# Side-chain swaps in a nanobody against a HicA-related toxin-antitoxin protein

The target is a HicA-related toxin-antitoxin protein from Hyphomicrobiales.

Target sequence: MPLPGEDAGAPVPMSSKRLEKMRTNPRNDWTIEDIVKVCRDLGMNCHRPSSGSHYTVSSGFLVGALTVPYKRPIKPVYIRQLVSLADAHVRASSGGAGE

Starting nanobody, numbered sequentially along the chain: QVQLQESGGGLVQPGGSLRLSCAASGSISKNNVMGWYRQTPGNQRELVATINSAGNIFYADSLKGRFTISRENAENTVYLQMNSLKPEDTAIYYCKYGVVLGWSPGPGYWGQGTQVTVSS

Predicted structure:
Amino acid sequence: MPLPGEDAGAPVPMSSKRLEKMRTNPRNDWTIEDIVKVCRDLGMNCHRPSSGSHYTVSSGFLVGALTVPYKRPIKPVYIRQLVSLADAHVRASSGGAGE
Amino acid sequence: QVQLQESGGGLVQPGGSLRLSCAASGSISKNNVMGWYRQTPGNQRELVATINSAGNIFYADSLKGRFTISRENAENTVYLQMNSLKPEDTAIYYCKYGVVLGWSPGPGYWGQGTQVTVSS
């Protein structure tokens, strides 16, 4: 049930509070579960391979995937790469009337 | 240069179905995104769904699973299956083709649009 002040019936802007925390603090104790939540919030694809130690993150607006080792803690370089991909994903979704 | 040929629009009763198709021709990039947008009078074009050349898909949340996007890469054709249509789905539906350069959008092309009207 949405909190007071939330509009459950209107389109929700593509955003993630967790992504913003990742942007400001990439060295925090981030986990693969945090990345999965960000992907869910933004509508990005996040795939766990049947074997191996990596997740693949991708966007339906872009081509090319980010491969993230899931071992905790997630190294900051991967958090910064996720932020970059997520920013590109959001920009591409917002600029749908591209030239 | 890329040209887009849309088809499949029309008049349908609430609860009905339509399938839109859009064929892209010309200088087709290996890495691309195709998709559908819709527009009602006085409003900006609204994203419906996209699918990239690798098969990754995005759906706008407002569809509630009623629409399915697919593509045939050999023919550079994208489809939008629209089920359980409602009057609020009435709009001009536009196909879009975009080149993708890494994680950056490149040149984009729009079709002429096809009218979908859902009315009793």
């Amino acid at each position: 049930m949405p909190l007071p002040g939330e509009d459950a019936g209107a389109p929700v802007p593509m955003s993630s509070k967790r992504l913003e925390k990742m942007r400001t603090n990439p060295r925090n104790d981030w986990t693969i579960e945090d990345i999965v939540k960000v992907c869910r919030d933004l509508g990005m694809n996040c795939h766990r391979p049947s074997s191996g130690s990596h997740y693949t993150v991708s966007s339906g607006f872009l081509v090319g995937a980010l491969t993230v080792p899931y071992k905790r803690p997630i190294k900051p370089v991967y958090i910064r790469q996720l932020v970059s991909l997520a920013d590109a994903h959001v920009r591409a979704s917002s600029g749908g009337a591209g030239e | 240069q890329v040209q887009l040929q849309e088809s499949g629009g029309g008049l349908v009763q609430p609860g009905g179905s339509l399938r839109l198709s859009c064929a892209a021709s010309g200088s087709i990039s290996k890495n691309n995104v195709m998709g559908w947008y819709r527009q009602t009078p006085g409003n900006q074009r609204e994203l419906v769904a996209t699918i990239n050349s690798a098969g990754n898909i995005f759906y706008a949340d407002s569809l509630k699973g009623r629409f399915t996007i697919s593509r045939e890469n050999a023919e550079n054709t994208v489809y939008l299956q629209m089920n359980s249509l409602k009057p609020e789905d009435t709009a001009i539906y536009y196909c879009k083709y975009g080149v993708v350069l890494g994680w950056s959008p490149g040149p984009g092309y729009w079709g002429q649009g096809t009218q979908v009207t859902v009315s009793s």

Every structure and binding outcome here is computed, and none has been measured.

## S to N at position 104

Per the model, binding moves downward from the starting design, the first incumbent, after S to N at position 104. The binder's S104, in CDR3, only grazes target L62, yet the mutant has no reliable docked arrangement. So faint a contact does not explain the loss.

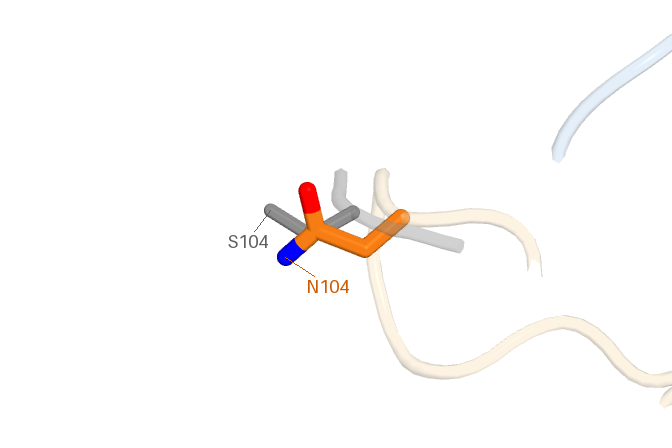
The S to N swap at position 104, with the old side chain gray, the new one orange, and no target residue (blue in other close-ups) near enough to draw. Dashes in these pictures mark polar contacts in a single prediction; only those that persist from model to model count as bonds in the text.

## F to L at position 58

For this binder, F to L at position 58 is predicted to hinder binding severely. In CDR2, F58 lies against target M14, G43, F61 and H89, whereas the leucine mutant cannot be placed with confidence. Leucine is also hydrophobic, so the site probably needs the breadth of a flat aromatic ring.

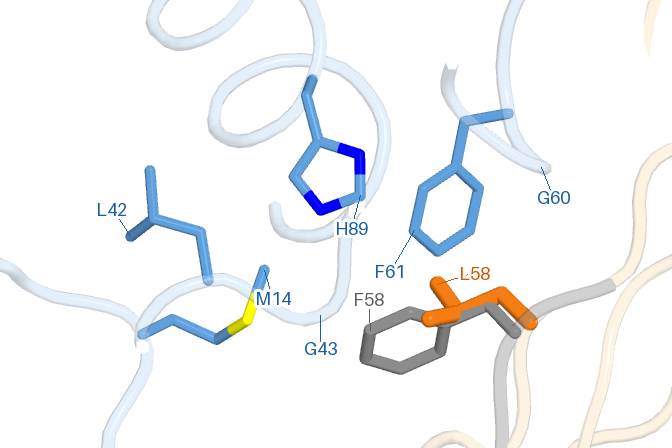
The F to L swap at position 58, beside target M14, G43, F61 and H89.

## N to G at position 32, T to R at 50, G to D at 102 and S to W at 104

When these four swaps enter the incumbent, predicted binding is greatly weakened, and the docking becomes uncertain. The binder's N32 and G102 brush target V63, and S104 brushes L62. Its T50 is more engaged, hydrogen-bonding to the backbone of target G60 and resting on F61. A long, charged arginine may fit poorly there, but no single swap can be blamed.

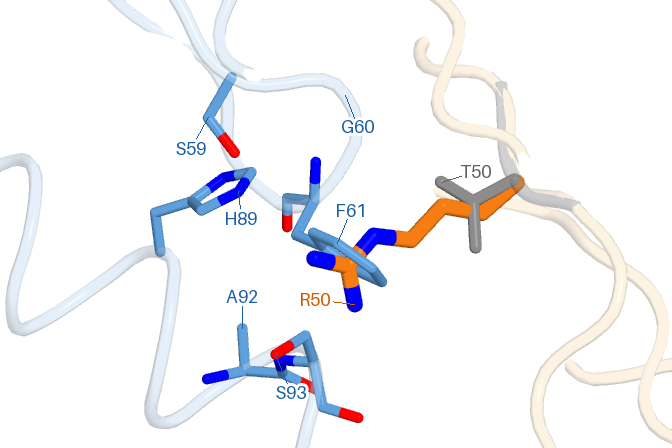
The T to R swap at position 50, overlaid on the incumbent's pose near target S59, G60, F61 and H89.

## I to L at position 57

The model rates I to L at position 57 a probable wash. In CDR2, I57 skims target N45 and G60, while L57 hydrogen-bonds to N45 through its own backbone. That bond needs no particular side chain, which may be why the two isomers perform alike. The incumbent keeps I57.

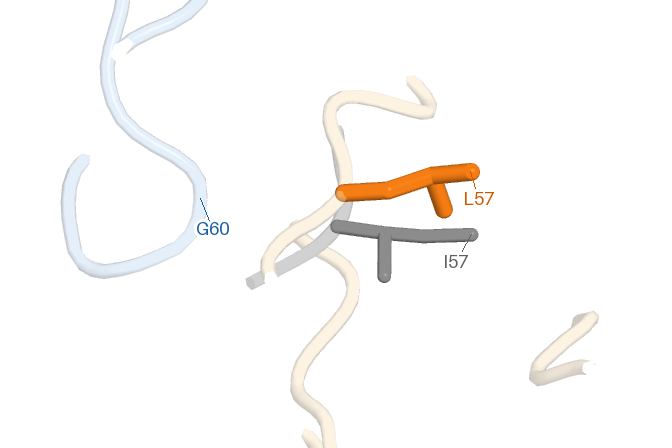
The I to L swap at position 57, beside target G60.

## N to Q at position 56, F to D at 58, V to A at 100 and G to A at 108

Per the model, binding moves sharply downward after these four swaps, and no dependable pose emerges. In the incumbent, N56 hydrogen-bonds to target S58, V100 lies against target L62 and V63, and G108 grazes the target's tail at G98 and E99. Exchanging the binder's F58 ring for a small, charged aspartate is a plausible cause, given the leucine result, but it is not isolated here.

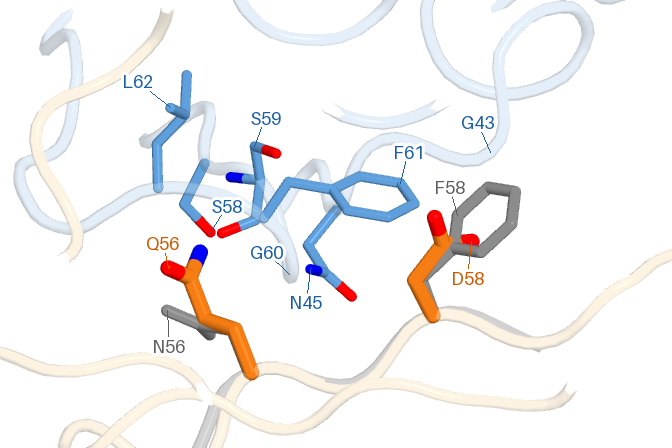
The swaps F to D at position 58 and N to Q at 56, overlaid on the incumbent's pose near target G43, N45, S58 and F61.

## P to V at position 105

For this binder, P to V at position 105 is predicted to help binding. In CDR3, P105 has no consistent contact, whereas V105 lightly touches target F61, L62 and A92. Valine suits these nonpolar neighbors, although the touch is so light that freeing the loop from proline's constraint may matter too. This mutant becomes the incumbent.

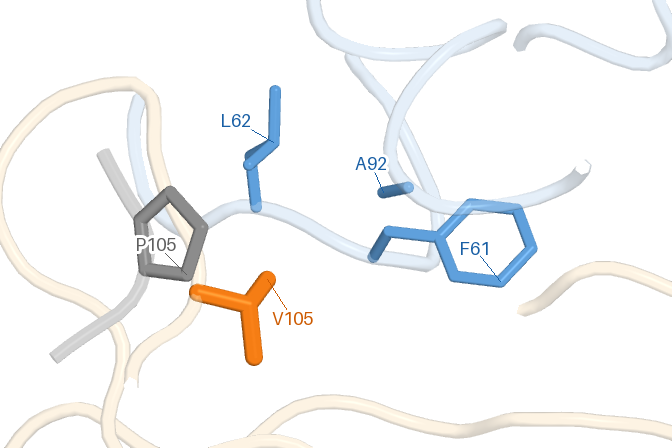
The P to V swap at position 105, beside target F61, L62 and A92.

## T to I at position 50

When T to I at position 50 is introduced, predicted binding is much weakened. The binder's T50 both hydrogen-bonds to the backbone of target G60 and leans on F61, and with isoleucine the model finds no convincing pose. Isoleucine keeps threonine's branching but lacks its hydroxyl and is larger, so lost hydrogen bonding, crowding or both may be responsible.

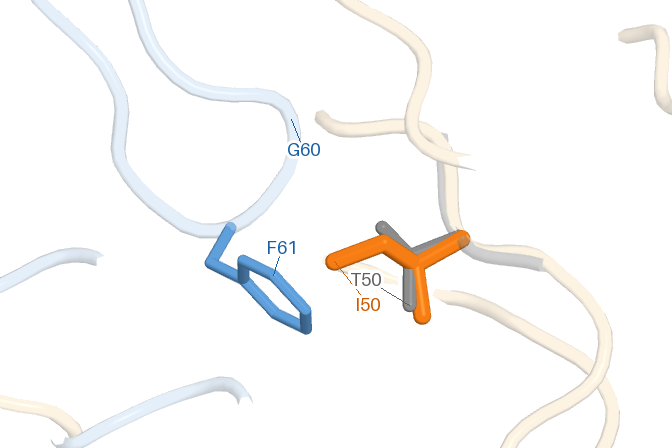
The T to I swap at position 50, overlaid on the incumbent's pose near target G60 and F61.

## G to V at position 102

The model marks G to V at position 102 as a probable impairment, and a large one. The binder's G102 hardly reaches target V63, so contacts do not explain why the mutant loses a settled pose. Glycine allows backbone angles that valine resists, and CDR3 may need them to position the neighboring W103.

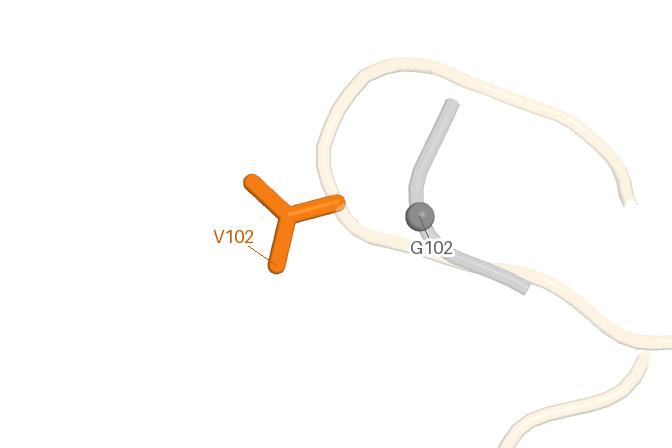
The G to V swap at position 102, with no target residue near enough to draw.

## W to F at position 103

Per the model, binding moves steeply downward after W to F at position 103. The binder's W103 spans target L62 in a loop and S84 and L85 in a helix, while the mutant cannot be docked reliably. An aromatic ring alone is apparently insufficient, and bridging these surfaces may take tryptophan's larger indole.

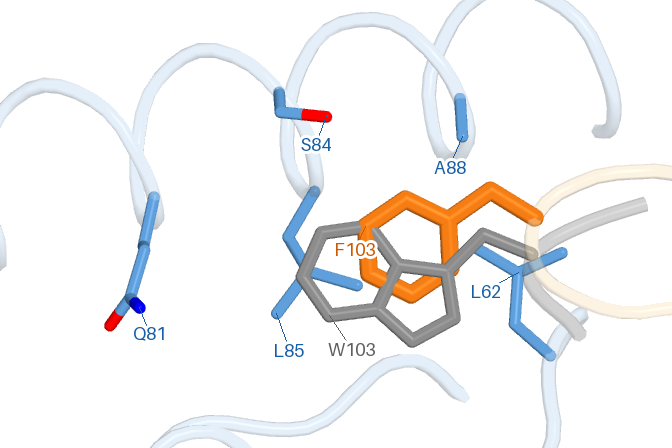
The W to F swap at position 103, beside target L62, S84, L85 and A88.

## N to Y at position 32, V to I at 33, I to T at 51 and F to D at 58

For this binder, these four swaps are predicted to hinder binding badly, leaving its placement unresolved. In the incumbent, N32 grazes target V63, V33 rests on target F61, and I51 skims target G60. Removing the binder's F58 ring is again a suspect, so the result says little about the other swaps individually.

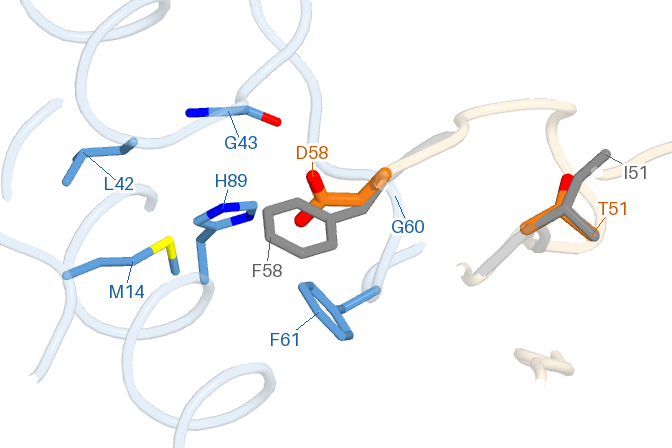
The swaps F to D at position 58 and I to T at 51, overlaid on the incumbent's pose near target M14, G60, F61 and H89.

## N to T at position 52

When N to T at position 52 is introduced, predicted binding is improved. In CDR2, N52 hydrogen-bonds to the backbone of target S59 and L62 and touches V63. T52 gives up those bonds and instead nestles against target G60, F61 and L62.

The binder's other residues adjust. A54 now meets target V63, N56 trades its bond to target S58 for bonds to the backbone of L62 and V63, and W103 loses touch with target S84. Threonine's compact, branched shape probably fits this loop better while its neighbor takes over the hydrogen bonding. This mutant is the new incumbent.

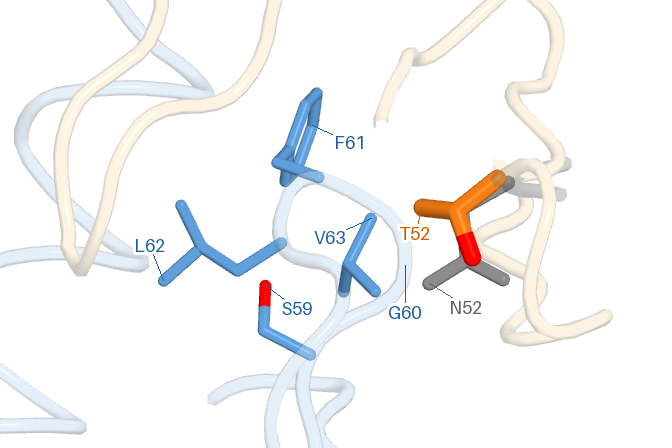
The N to T swap at position 52, beside target S59 through V63.

## N to Y at position 32, A to D at 54, V to S at 100 and G to S at 108

The model rates these four swaps together a probable improvement. The binder's D54 keeps alanine's contact with target V63 and adds a hydrogen bond to the G64 backbone. Its S100 gives up valine's contact with target L62 but stays against V63 and bonds to that residue's backbone. Binder position 32 still only grazes V63, and neither residue at 108 makes a lasting contact.

Elsewhere in the binder, T52 gains contact with target V63, N56 exchanges its backbone partner V63 for S59 and G64, and F58 leaves target M14. Short polar side chains pairing with the loop's backbone could explain the gain, though no swap is tested alone. All four pass into the new incumbent.

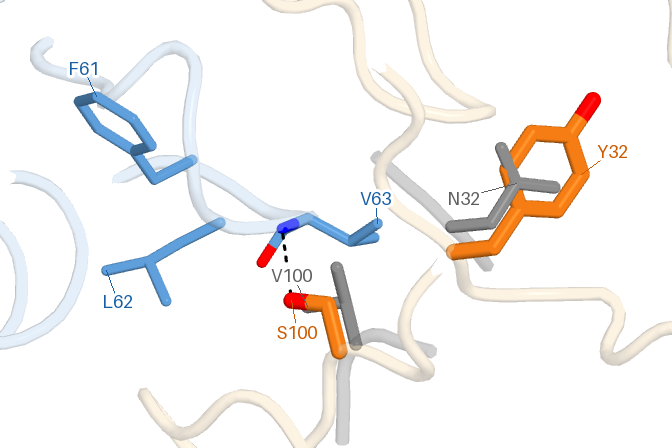
The swaps V to S at position 100 and N to Y at 32, near target F61, L62 and V63.

## N to V at position 31, D to W at 54, F to Q at 58 and W to I at 103

Per the model, binding moves far downward after these four swaps, with no trustworthy pose. The incumbent's N31 and D54 both touch target V63, D54 bonds to the G64 backbone, and F58 covers target G43, G60, F61 and H89. Its W103 now lies across target L62, G64, A65, L85 and A88. Losing both aromatic residues is a likely cause, since each is sensitive on its own, but the shares cannot be separated.

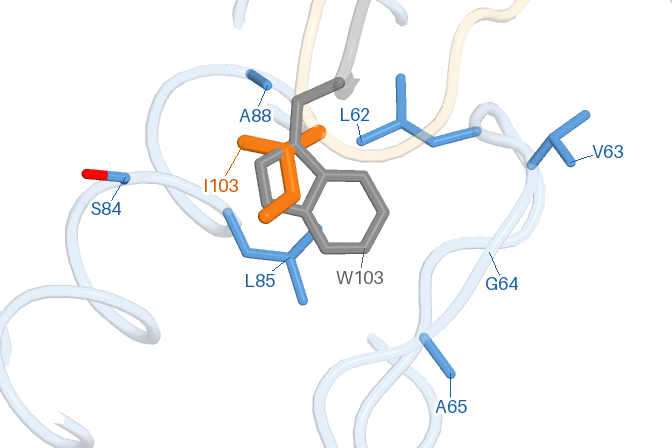
The W to I swap at position 103, beside target L62, G64, A65, L85 and A88.

## T to S at position 52, D to A at 54, S to V at 100 and V to P at 105

For this binder, these four swaps are predicted to hinder binding strongly, although the mutant still docks. Its S52 bonds to the backbone of target L62 and still touches V63, but loses threonine's packing on F61 and L62. The other swaps restore starting residues. A54 and V100 lack the bonds to the target's G64 and V63 backbone, though V100 regains L62, and P105 loses valine's light contacts.

The binder's N56 also shifts its bond from target G64 to V63, and W103 slips off target G64 and A65. The decline fits the earlier gains being undone, without showing which matters most.

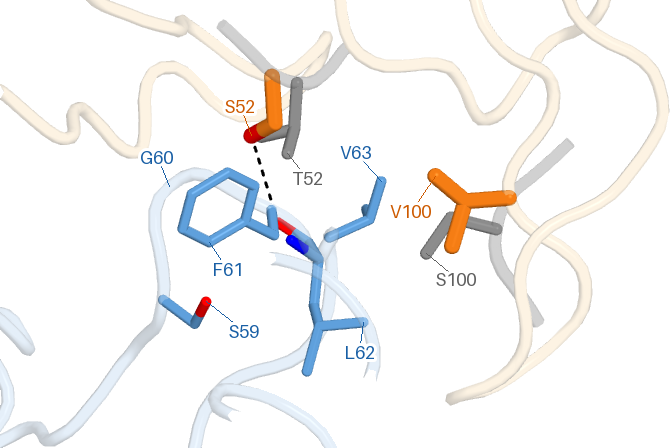
The swaps T to S at position 52 and S to V at 100, beside target S59 through V63.

## K to S at position 30

When K to S at position 30 is introduced, predicted binding is left essentially unchanged. Neither side chain at this CDR1 position makes steady contact with the target, which probably explains why removing a positive charge matters so little. The incumbent keeps K30.

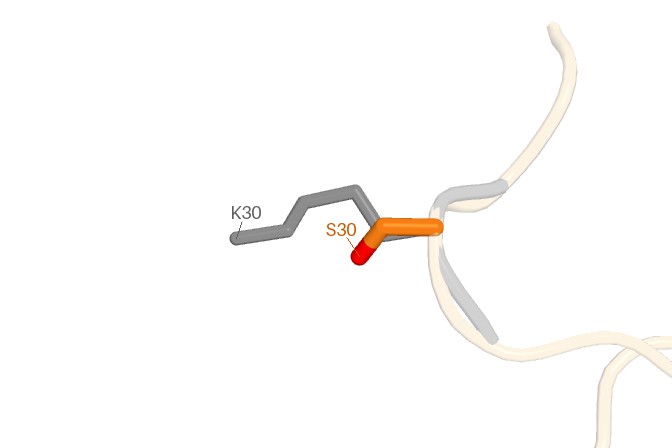
The K to S swap at position 30, with no target residue near enough to draw.

## F to Y at position 58

In the model, F to Y at position 58 is a probable wash. The binder's Y58 covers target G43, G60, F61 and H89, just as F58 does. The ring appears to do the work, and the added hydroxyl is tolerated without evident benefit. The incumbent keeps F58.

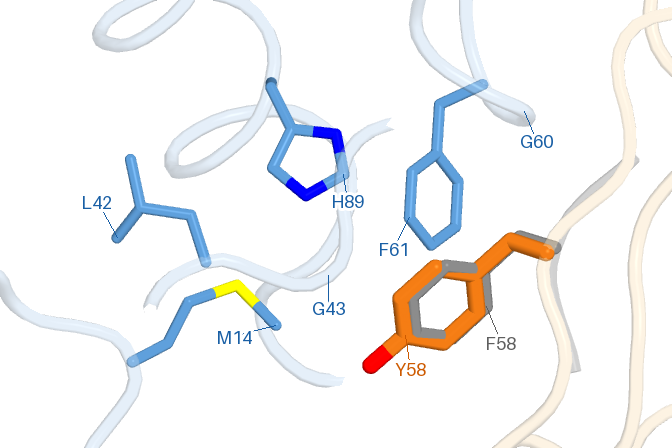
The F to Y swap at position 58, beside target G43, G60, F61 and H89.

## What the predictions favor against this target

The best design carries Y32, T52, D54, S100, V105 and S108. It is predicted to bind far better than the starting nanobody, and its interface is modelled with confidence.

Final sequence: QVQLQESGGGLVQPGGSLRLSCAASGSISKNYVMGWYRQTPGNQRELVATITSDGNIFYADSLKGRFTISRENAENTVYLQMNSLKPEDTAIYYCKYGVSLGWSVGPSYWGQGTQVTVSS

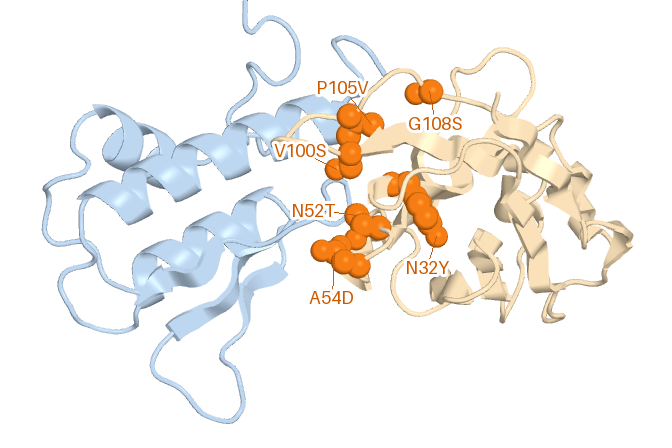
The whole final complex, with the target pale blue, the binder pale orange and the side chains that differ from the start as orange spheres.

The predictions favor a binder that grips the target's loop from S59 to G64, with an aromatic residue on either side. Binder position 58 needs phenylalanine or tyrosine against target F61 and H89. Position 103 favors tryptophan, reaching from target L62 to the helix at L85 and A88.

Along the loop, the model prefers compact side chains that pack closely or hydrogen-bond to the target's backbone. The binder's T50 does both, T52 packs, and N56 supplies hydrogen bonds. D54 and S100 add further bonds, though their benefit is seen only in combination. Binder V33 and L47 rest on target F61, N31 rests on V63, and valine is preferred to proline at position 105.

The swaps to avoid, by these predictions, are those that remove the ring at binder position 58, shrink the ring at 103 or put a larger nonpolar residue at 50. G102 and S104 are also best retained despite their faint contacts, whereas positions 30 and 57 tolerate the swaps tried.